One serine, set in a helix of the target, meets all three binding loops of the starting nanobody (VHH). The target is a DUF1636 domain-containing protein from Acidisoma, possibly a single domain of it. All structures and binding outcomes here come from computation, and none has been measured.

Target: MANDVTPQTNLHICITCGHPDEPRPGLTLHDLVASLMTEDEPFTLRAVKCLARCGEGCSLAVTAPGKWGYLLSRLTPDLAADILTYARAYAAHETGALLPSRRPESLRHNVVVGRIPAMETAP

Starting nanobody: QVQLVESGGGLVQAGGSLRLSCAASGSDFRIVAMGWYRQAPGKQRELVAVIYSSGITKYADSVEGRSTISSDNAKNTVYLQLSSLKPEDTAVYYCNANAISGLEVRRRYDYWGQGTQVTVSS

Computed backbone of the complex, before any changes:
């Protein structure tokens, strides 16, 4: 009945960043993004336990078959709306390699840790 | 599935105060935000206040300075304290919860209580 096509783009947000006895800013960010999502998002939001950047603020990764994967760090929960905008733009982009000018200003250069070449999809 | 149970509504004189409570229960869900909306006769439902699982809060302009939303995360319960009540605050107040299920979030789910009447008399 409903349009139930699974998006191929994944937005991974690390939820374990922070100290055990402190608020978990990564979980906060994940939940804020979730609270802003609509029914037609072109990506799946995924909680992950570690992206190896926990000492440097919140981190996320975007991936999709056939596209460059990106790892971002030095993020804060107040960027949830910009991250949502970025994930939508990434999903719409042919290769995932958005020029900095195509990202919200908060997500341009000083948060990109690196990128991973596109993986070939299995037949 | 999430069930929401509201309490604390009723009749109060202008200038008075009320505290609304909303408890969420159910299984296989995690609440990422809870809040209160209200609907007066003939008007659209409007946000009153929301609290995110982080503790961040947002308020509608119409109640800013006269309301406080808080939560007891251990009990999945949210409270709305309304003070300096005015007749225009008369409405049915609805608890809302935004929830997700599992580690693969395709969408959020919205759950609503049955509503509790708040009537402010002069």

Numbering runs sequentially along each chain and follows no antibody scheme. The serine is the target's Ser35. The nanobody's CDR1 and CDR2 loops rest on its helix, while CDR3 also pairs with the target strand from Thr44 to Ala47. Each candidate mutates the reference, the best nanobody so far, and is compared with it.

## Candidate 1

CDR3's Ile100 only brushes the target's His30, Asp31 and Ala34. Does Ile100→Val enhance affinity?

Prediction: Yes, enhanced, and this becomes the reference. Val100 grazes only Ala34, but the nanobody's Leu103 backbone gains a hydrogen bond to His30, and its Val105 now packs against Ala34. The shorter side chain may let the loop settle closer.

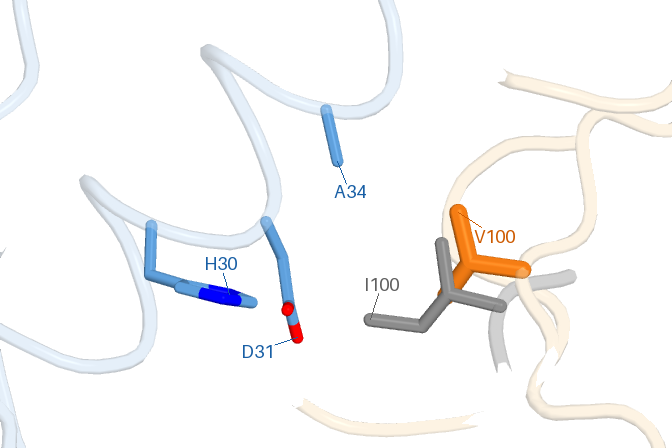
Ile100→Val near target His30, Asp31 and Ala34, with the old side chain gray, the new one orange and target residues blue. Dashes in these pictures mark polar contacts in a single prediction; the discussion ignores those that don't recur across predictions.

## Candidate 2

In CDR3, Val105 nestles against the target's Ala34, Met37 and Leu45, pairing backbones with Leu45, while Arg107 forms a salt bridge with target Glu39. Do Val105→Ile and Arg107→Asp make a better or worse binder?

Prediction: A far worse one, with no reliable binding pose. Aspartate could repel Glu39 and isoleucine could crowd the hydrophobic patch, but their effects cannot be separated.

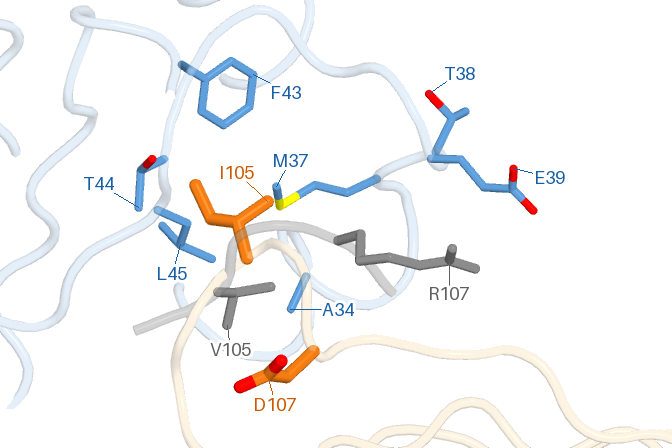
Val105→Ile and Arg107→Asp, overlaid on the reference pose, near target Ala34, Met37, Glu39 and Leu45.

## Candidate 3

CDR2's Ser54 rests against the target's Thr28. Should Ser54→Leu go into affinity maturation?

Prediction: No, it seems to undermine binding. Leucine still touches Thr28. The nanobody's Ser53 gains a hydrogen bond to target Asp31, while its Arg106 loses one to the backbone of target Val5. These contacts offer no clear explanation, though bulk may suit this spot poorly.

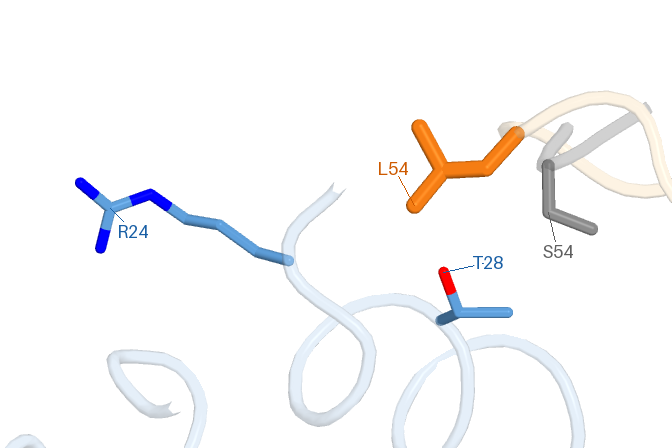
Ser54→Leu beside target Arg24 and Thr28.

## Candidate 4

In CDR3, Asn98 skims the target's Ser35, and Glu104 lies against target Arg46 in a salt bridge. Do Asn98→Trp and Glu104→Leu weaken or strengthen the grip?

Prediction: They weaken it greatly, leaving the pose uncertain. Leucine cannot balance Arg46's charge, and tryptophan may not fit beside the helix. Either could be responsible.

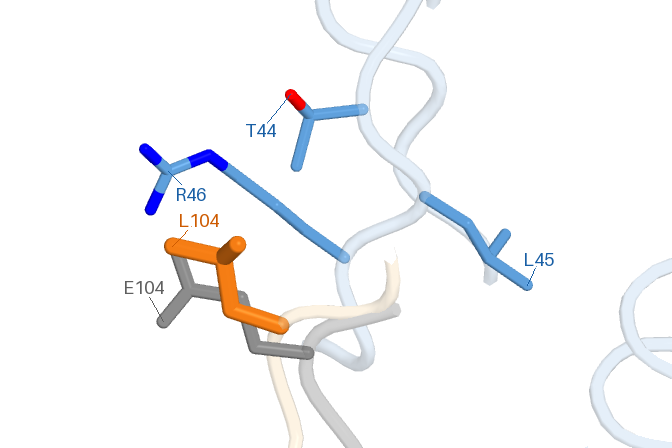
Glu104→Leu beside target Thr44, Leu45 and Arg46.

## Candidate 5

CDR2's Ser54 touches target Thr28. CDR3's Leu103 packs against target Ala47, and its backbone hydrogen-bonds to both Ala47 and His30. Do Ser54→Lys and Leu103→Pro favor or disfavor binding?

Prediction: They strongly disfavor it, and no convincing complex emerges. Proline lacks a backbone NH and could disrupt the strand pairing, although the long lysine may also contribute.

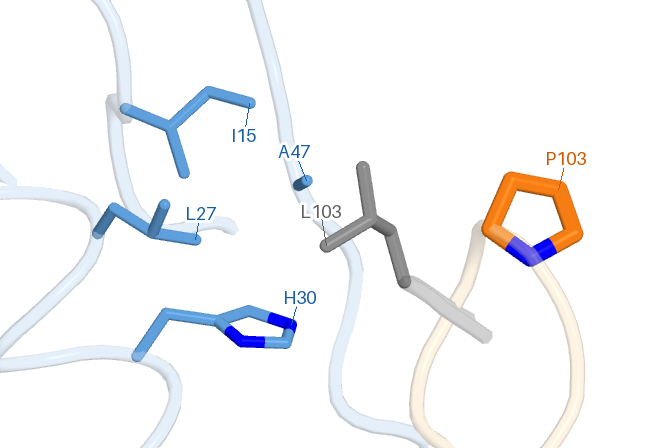
Leu103→Pro, overlaid on the reference pose, near target Ile15, Leu27, His30 and Ala47.

## Candidate 6

CDR3's Val105 sits between helix and strand, against the target's Ala34, Met37 and Leu45. Where does Val105→Phe stand relative to the reference?

Prediction: Far behind, without a dependable pose. This lone mutation keeps the position hydrophobic, so size and shape are the likely trouble: the space seems too snug for a ring.

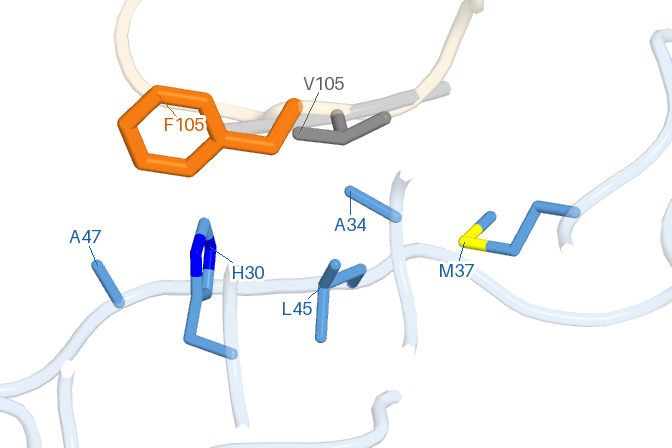
Val105→Phe among target His30, Ala34, Met37, Leu45 and Ala47.

## Candidate 7

CDR3's Leu103 covers target Ala47 and makes backbone hydrogen bonds to it and to target His30. Does Leu103→Gly enhance affinity?

Prediction: No, it is sharply diminished, and the model cannot place the nanobody reliably. Glycine could still make backbone bonds, which suggests that the side chain matters too, for packing or for steadying the loop.

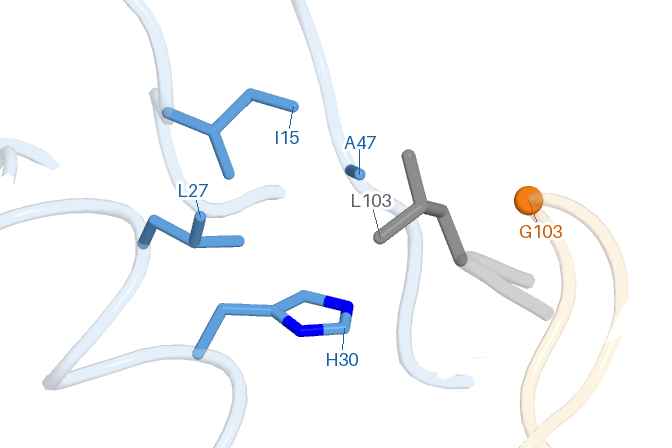
Leu103→Gly near target Ile15, Leu27, His30 and Ala47.

## Candidate 8

CDR1's Val32 leans on the target's Asp31 and Ser35, and CDR2's Ser54 on its Thr28. Is the binder better or worse with Val32→Lys and Ser54→Leu?

Prediction: Much worse, with its placement in doubt. Ser54→Leu alone does less harm, so lysine probably adds to the damage. Despite the nearby negative Asp31, it may be too long to fit against the helix.

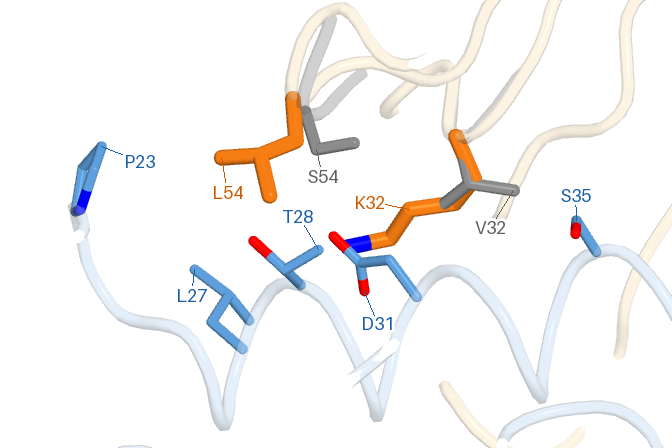
Val32→Lys and Ser54→Leu, overlaid on the reference pose, near target Thr28, Asp31 and Ser35.

## Candidate 9

In CDR3, Leu103 binds the target's His30 and Ala47, while Arg108 touches target Ser35 and hydrogen-bonds to the backbones of Ser35 and Met37. Should Leu103→Tyr and Arg108→Lys be carried forward?

Prediction: Optional, as binding seems unaffected, and the reference stays. Tyr103 keeps both the packing and the backbone pairing with Ala47 but lacks the His30 bond. Lys108 touches Ser35 without either of arginine's hydrogen bonds. Both changes may be tolerated, or one may offset the other.

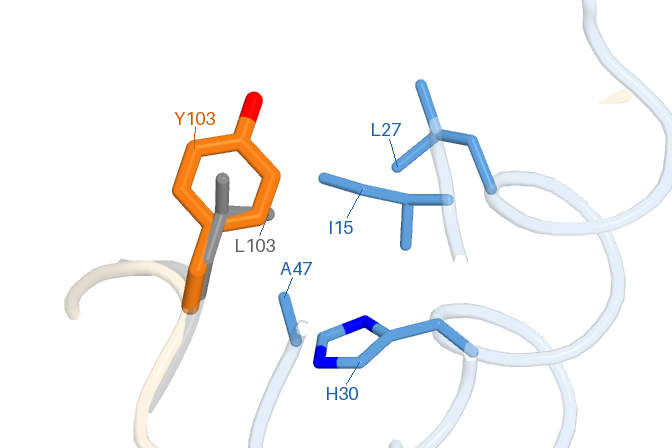
Leu103→Tyr near target Ile15, Leu27, His30 and Ala47.

## Candidate 10

CDR1's Val32 contacts the target's Asp31 and Ser35, and CDR3's Leu103 its His30 and Ala47. What do Val32→Phe and Leu103→Glu do to the grip?

Prediction: They weaken it severely, and no trustworthy pose remains. Phenylalanine may collide with the helix, and glutamate brings charge to a largely nonpolar spot. Neither is tested alone.

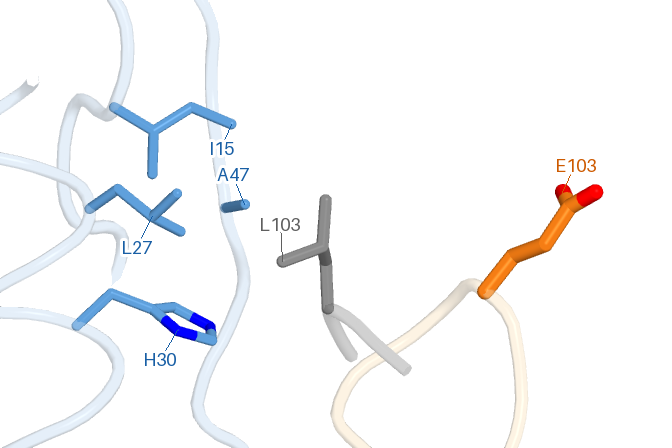
Leu103→Glu, overlaid on the reference pose, near target Ile15, Leu27, His30 and Ala47.

## Candidate 11

CDR1's Arg30 forms a salt bridge with target Asp31, and CDR2's Tyr52 lies over target Leu32 and Ser35. Is binding favored or disfavored by Arg30→Leu and Tyr52→Thr?

Prediction: Heavily disfavored, with no well-defined complex. The pair removes both a charge partner and a broad aromatic surface from the helix, and either loss could account for the result.

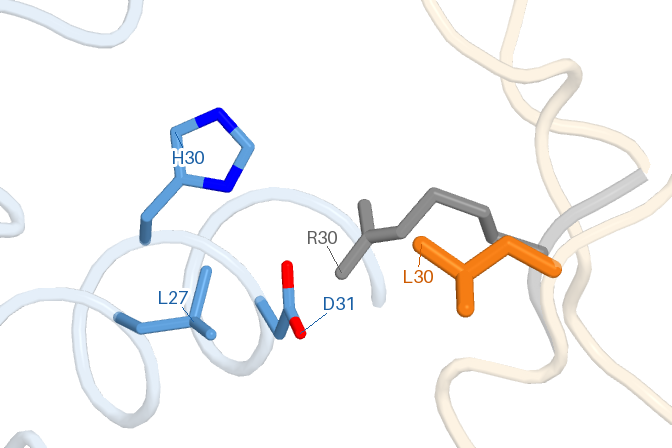
Arg30→Leu, overlaid on the reference pose, near target Leu27, His30 and Asp31.

## Candidate 12

CDR1's Ala33 makes only glancing contact with target Ser35. Where does Ala33→His place the nanobody?

Prediction: Far behind the reference, with an unreliable pose. A faint contact need not mean spare room: histidine probably crowds the helix or the nanobody's neighboring loops.

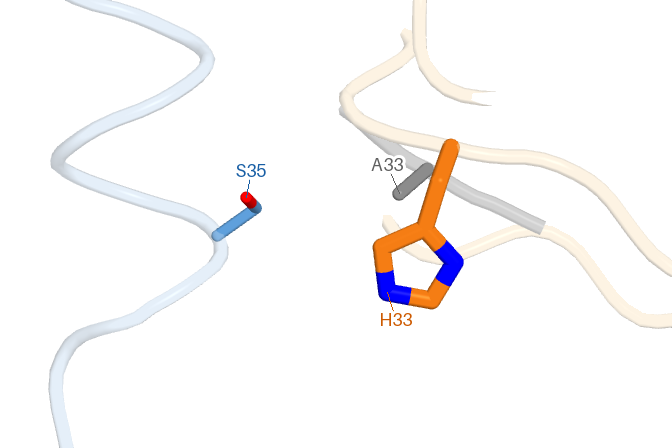
Ala33→His beside target Ser35.

## Candidate 13

In CDR3, Asn98 just reaches target Ser35, and Leu103 engages target His30 and Ala47. Do Asn98→Arg and Leu103→Tyr enhance affinity?

Prediction: Yes, and both enter the new reference. Arg98 packs against Ser35 and hydrogen-bonds to its backbone. Tyr103 keeps leucine's contacts and also reaches target Leu27. Arginine's flexible reach and tyrosine's wider surface could both help, and no candidate isolates either.

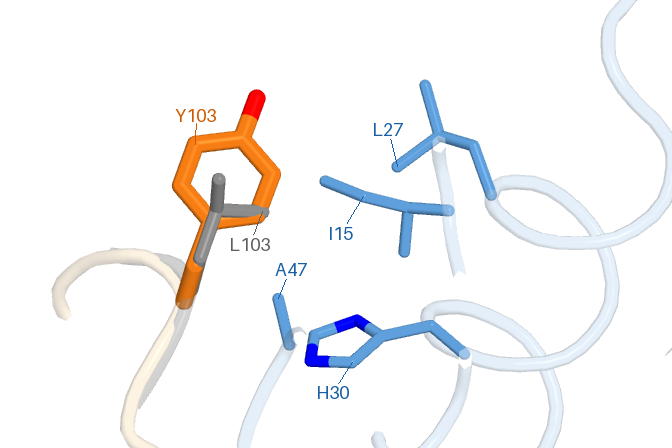
Leu103→Tyr near target Ile15, Leu27, His30 and Ala47.

## Candidate 14

In CDR2, Tyr52 covers the target's Leu32 and Ser35, and Ser54 meets its Thr28. Do Tyr52→Phe and Ser54→Gly yield a better or worse binder?

Prediction: A better one, which becomes the reference. Phe52 keeps the ring's contacts, and Gly54 scarcely touches Thr28. The nanobody's Ser53 now packs against target Asp31, while its Arg108 stops packing against target Met37. Trimming both side chains may seat CDR2 more comfortably, but the credit cannot be divided.

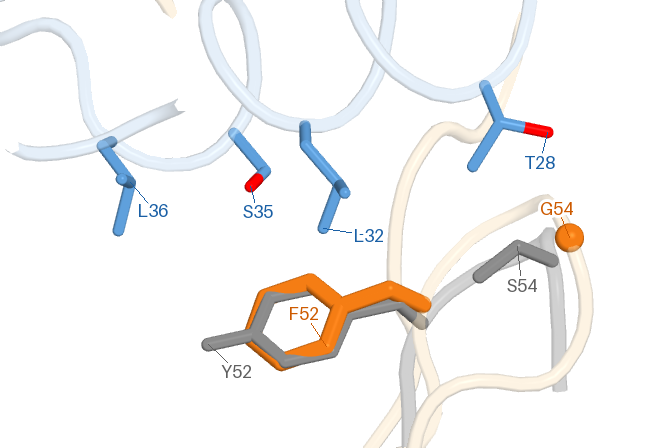
Tyr52→Phe and Ser54→Gly near target Thr28, Leu32, Ser35 and Leu36.

## Candidate 15

CDR1's Phe29 has no persistent contact with the target. Should Phe29→Leu be kept?

Prediction: Optional, since binding seems unchanged, and the reference stays. Leucine makes no lasting contact either, consistent with a position outside the interface.

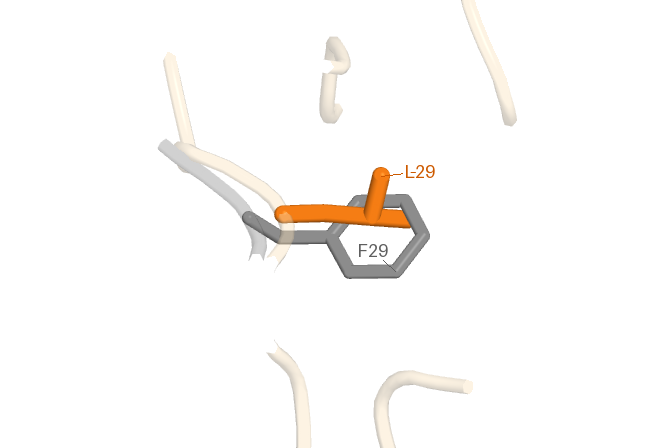
Phe29→Leu, with no target residue close enough to be drawn.

## The final design

Candidate 14 is the best overall, carrying Tyr52→Phe, Ser54→Gly, Asn98→Arg, Ile100→Val and Leu103→Tyr. It has a confidently modelled interface and is predicted to bind far better than the starting nanobody.

Final nanobody: QVQLVESGGGLVQAGGSLRLSCAASGSDFRIVAMGWYRQAPGKQRELVAVIFSGGITKYADSVEGRSTISSDNAKNTVYLQLSSLKPEDTAVYYCNARAVSGYEVRRRYDYWGQGTQVTVSS

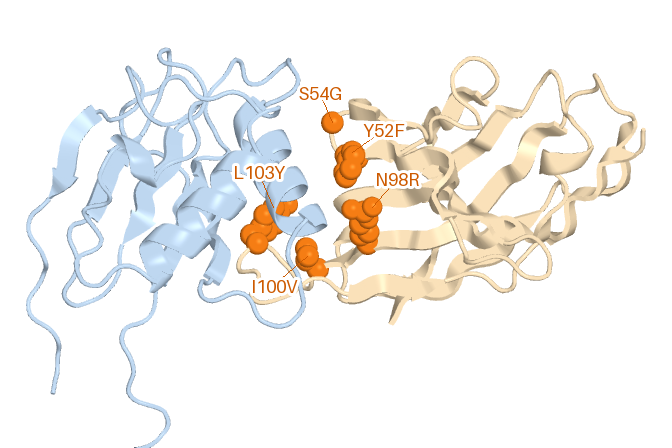
The final complex, with the target pale blue, the nanobody pale orange and the changed side chains as orange spheres.

## What does this target want?

The predictions favor a CDR3 that pairs its backbone with the target's Leu45 and Ala47. It does best with a large, uncharged side chain at nanobody position 103, such as leucine or tyrosine, and a compact valine at 105. The best design also matches charges, with nanobody Arg30, Glu104 and Arg107 facing target Asp31, Arg46 and Glu39 respectively, although none of these pairs is tested alone.

Along the target helix, the predictions favor a nanobody with small residues at 32, 33 and 54, valine at 100, an aromatic ring at 52, and arginines at 98 and 108 reaching the backbone of target Ser35.

The clearest substitutions to avoid are His33, Leu54, Gly103 and Phe105, each predicted to harm binding by itself. Large residues at 32, proline or glutamate at 103, and broken salt bridges also look risky, though that evidence comes only from paired mutations.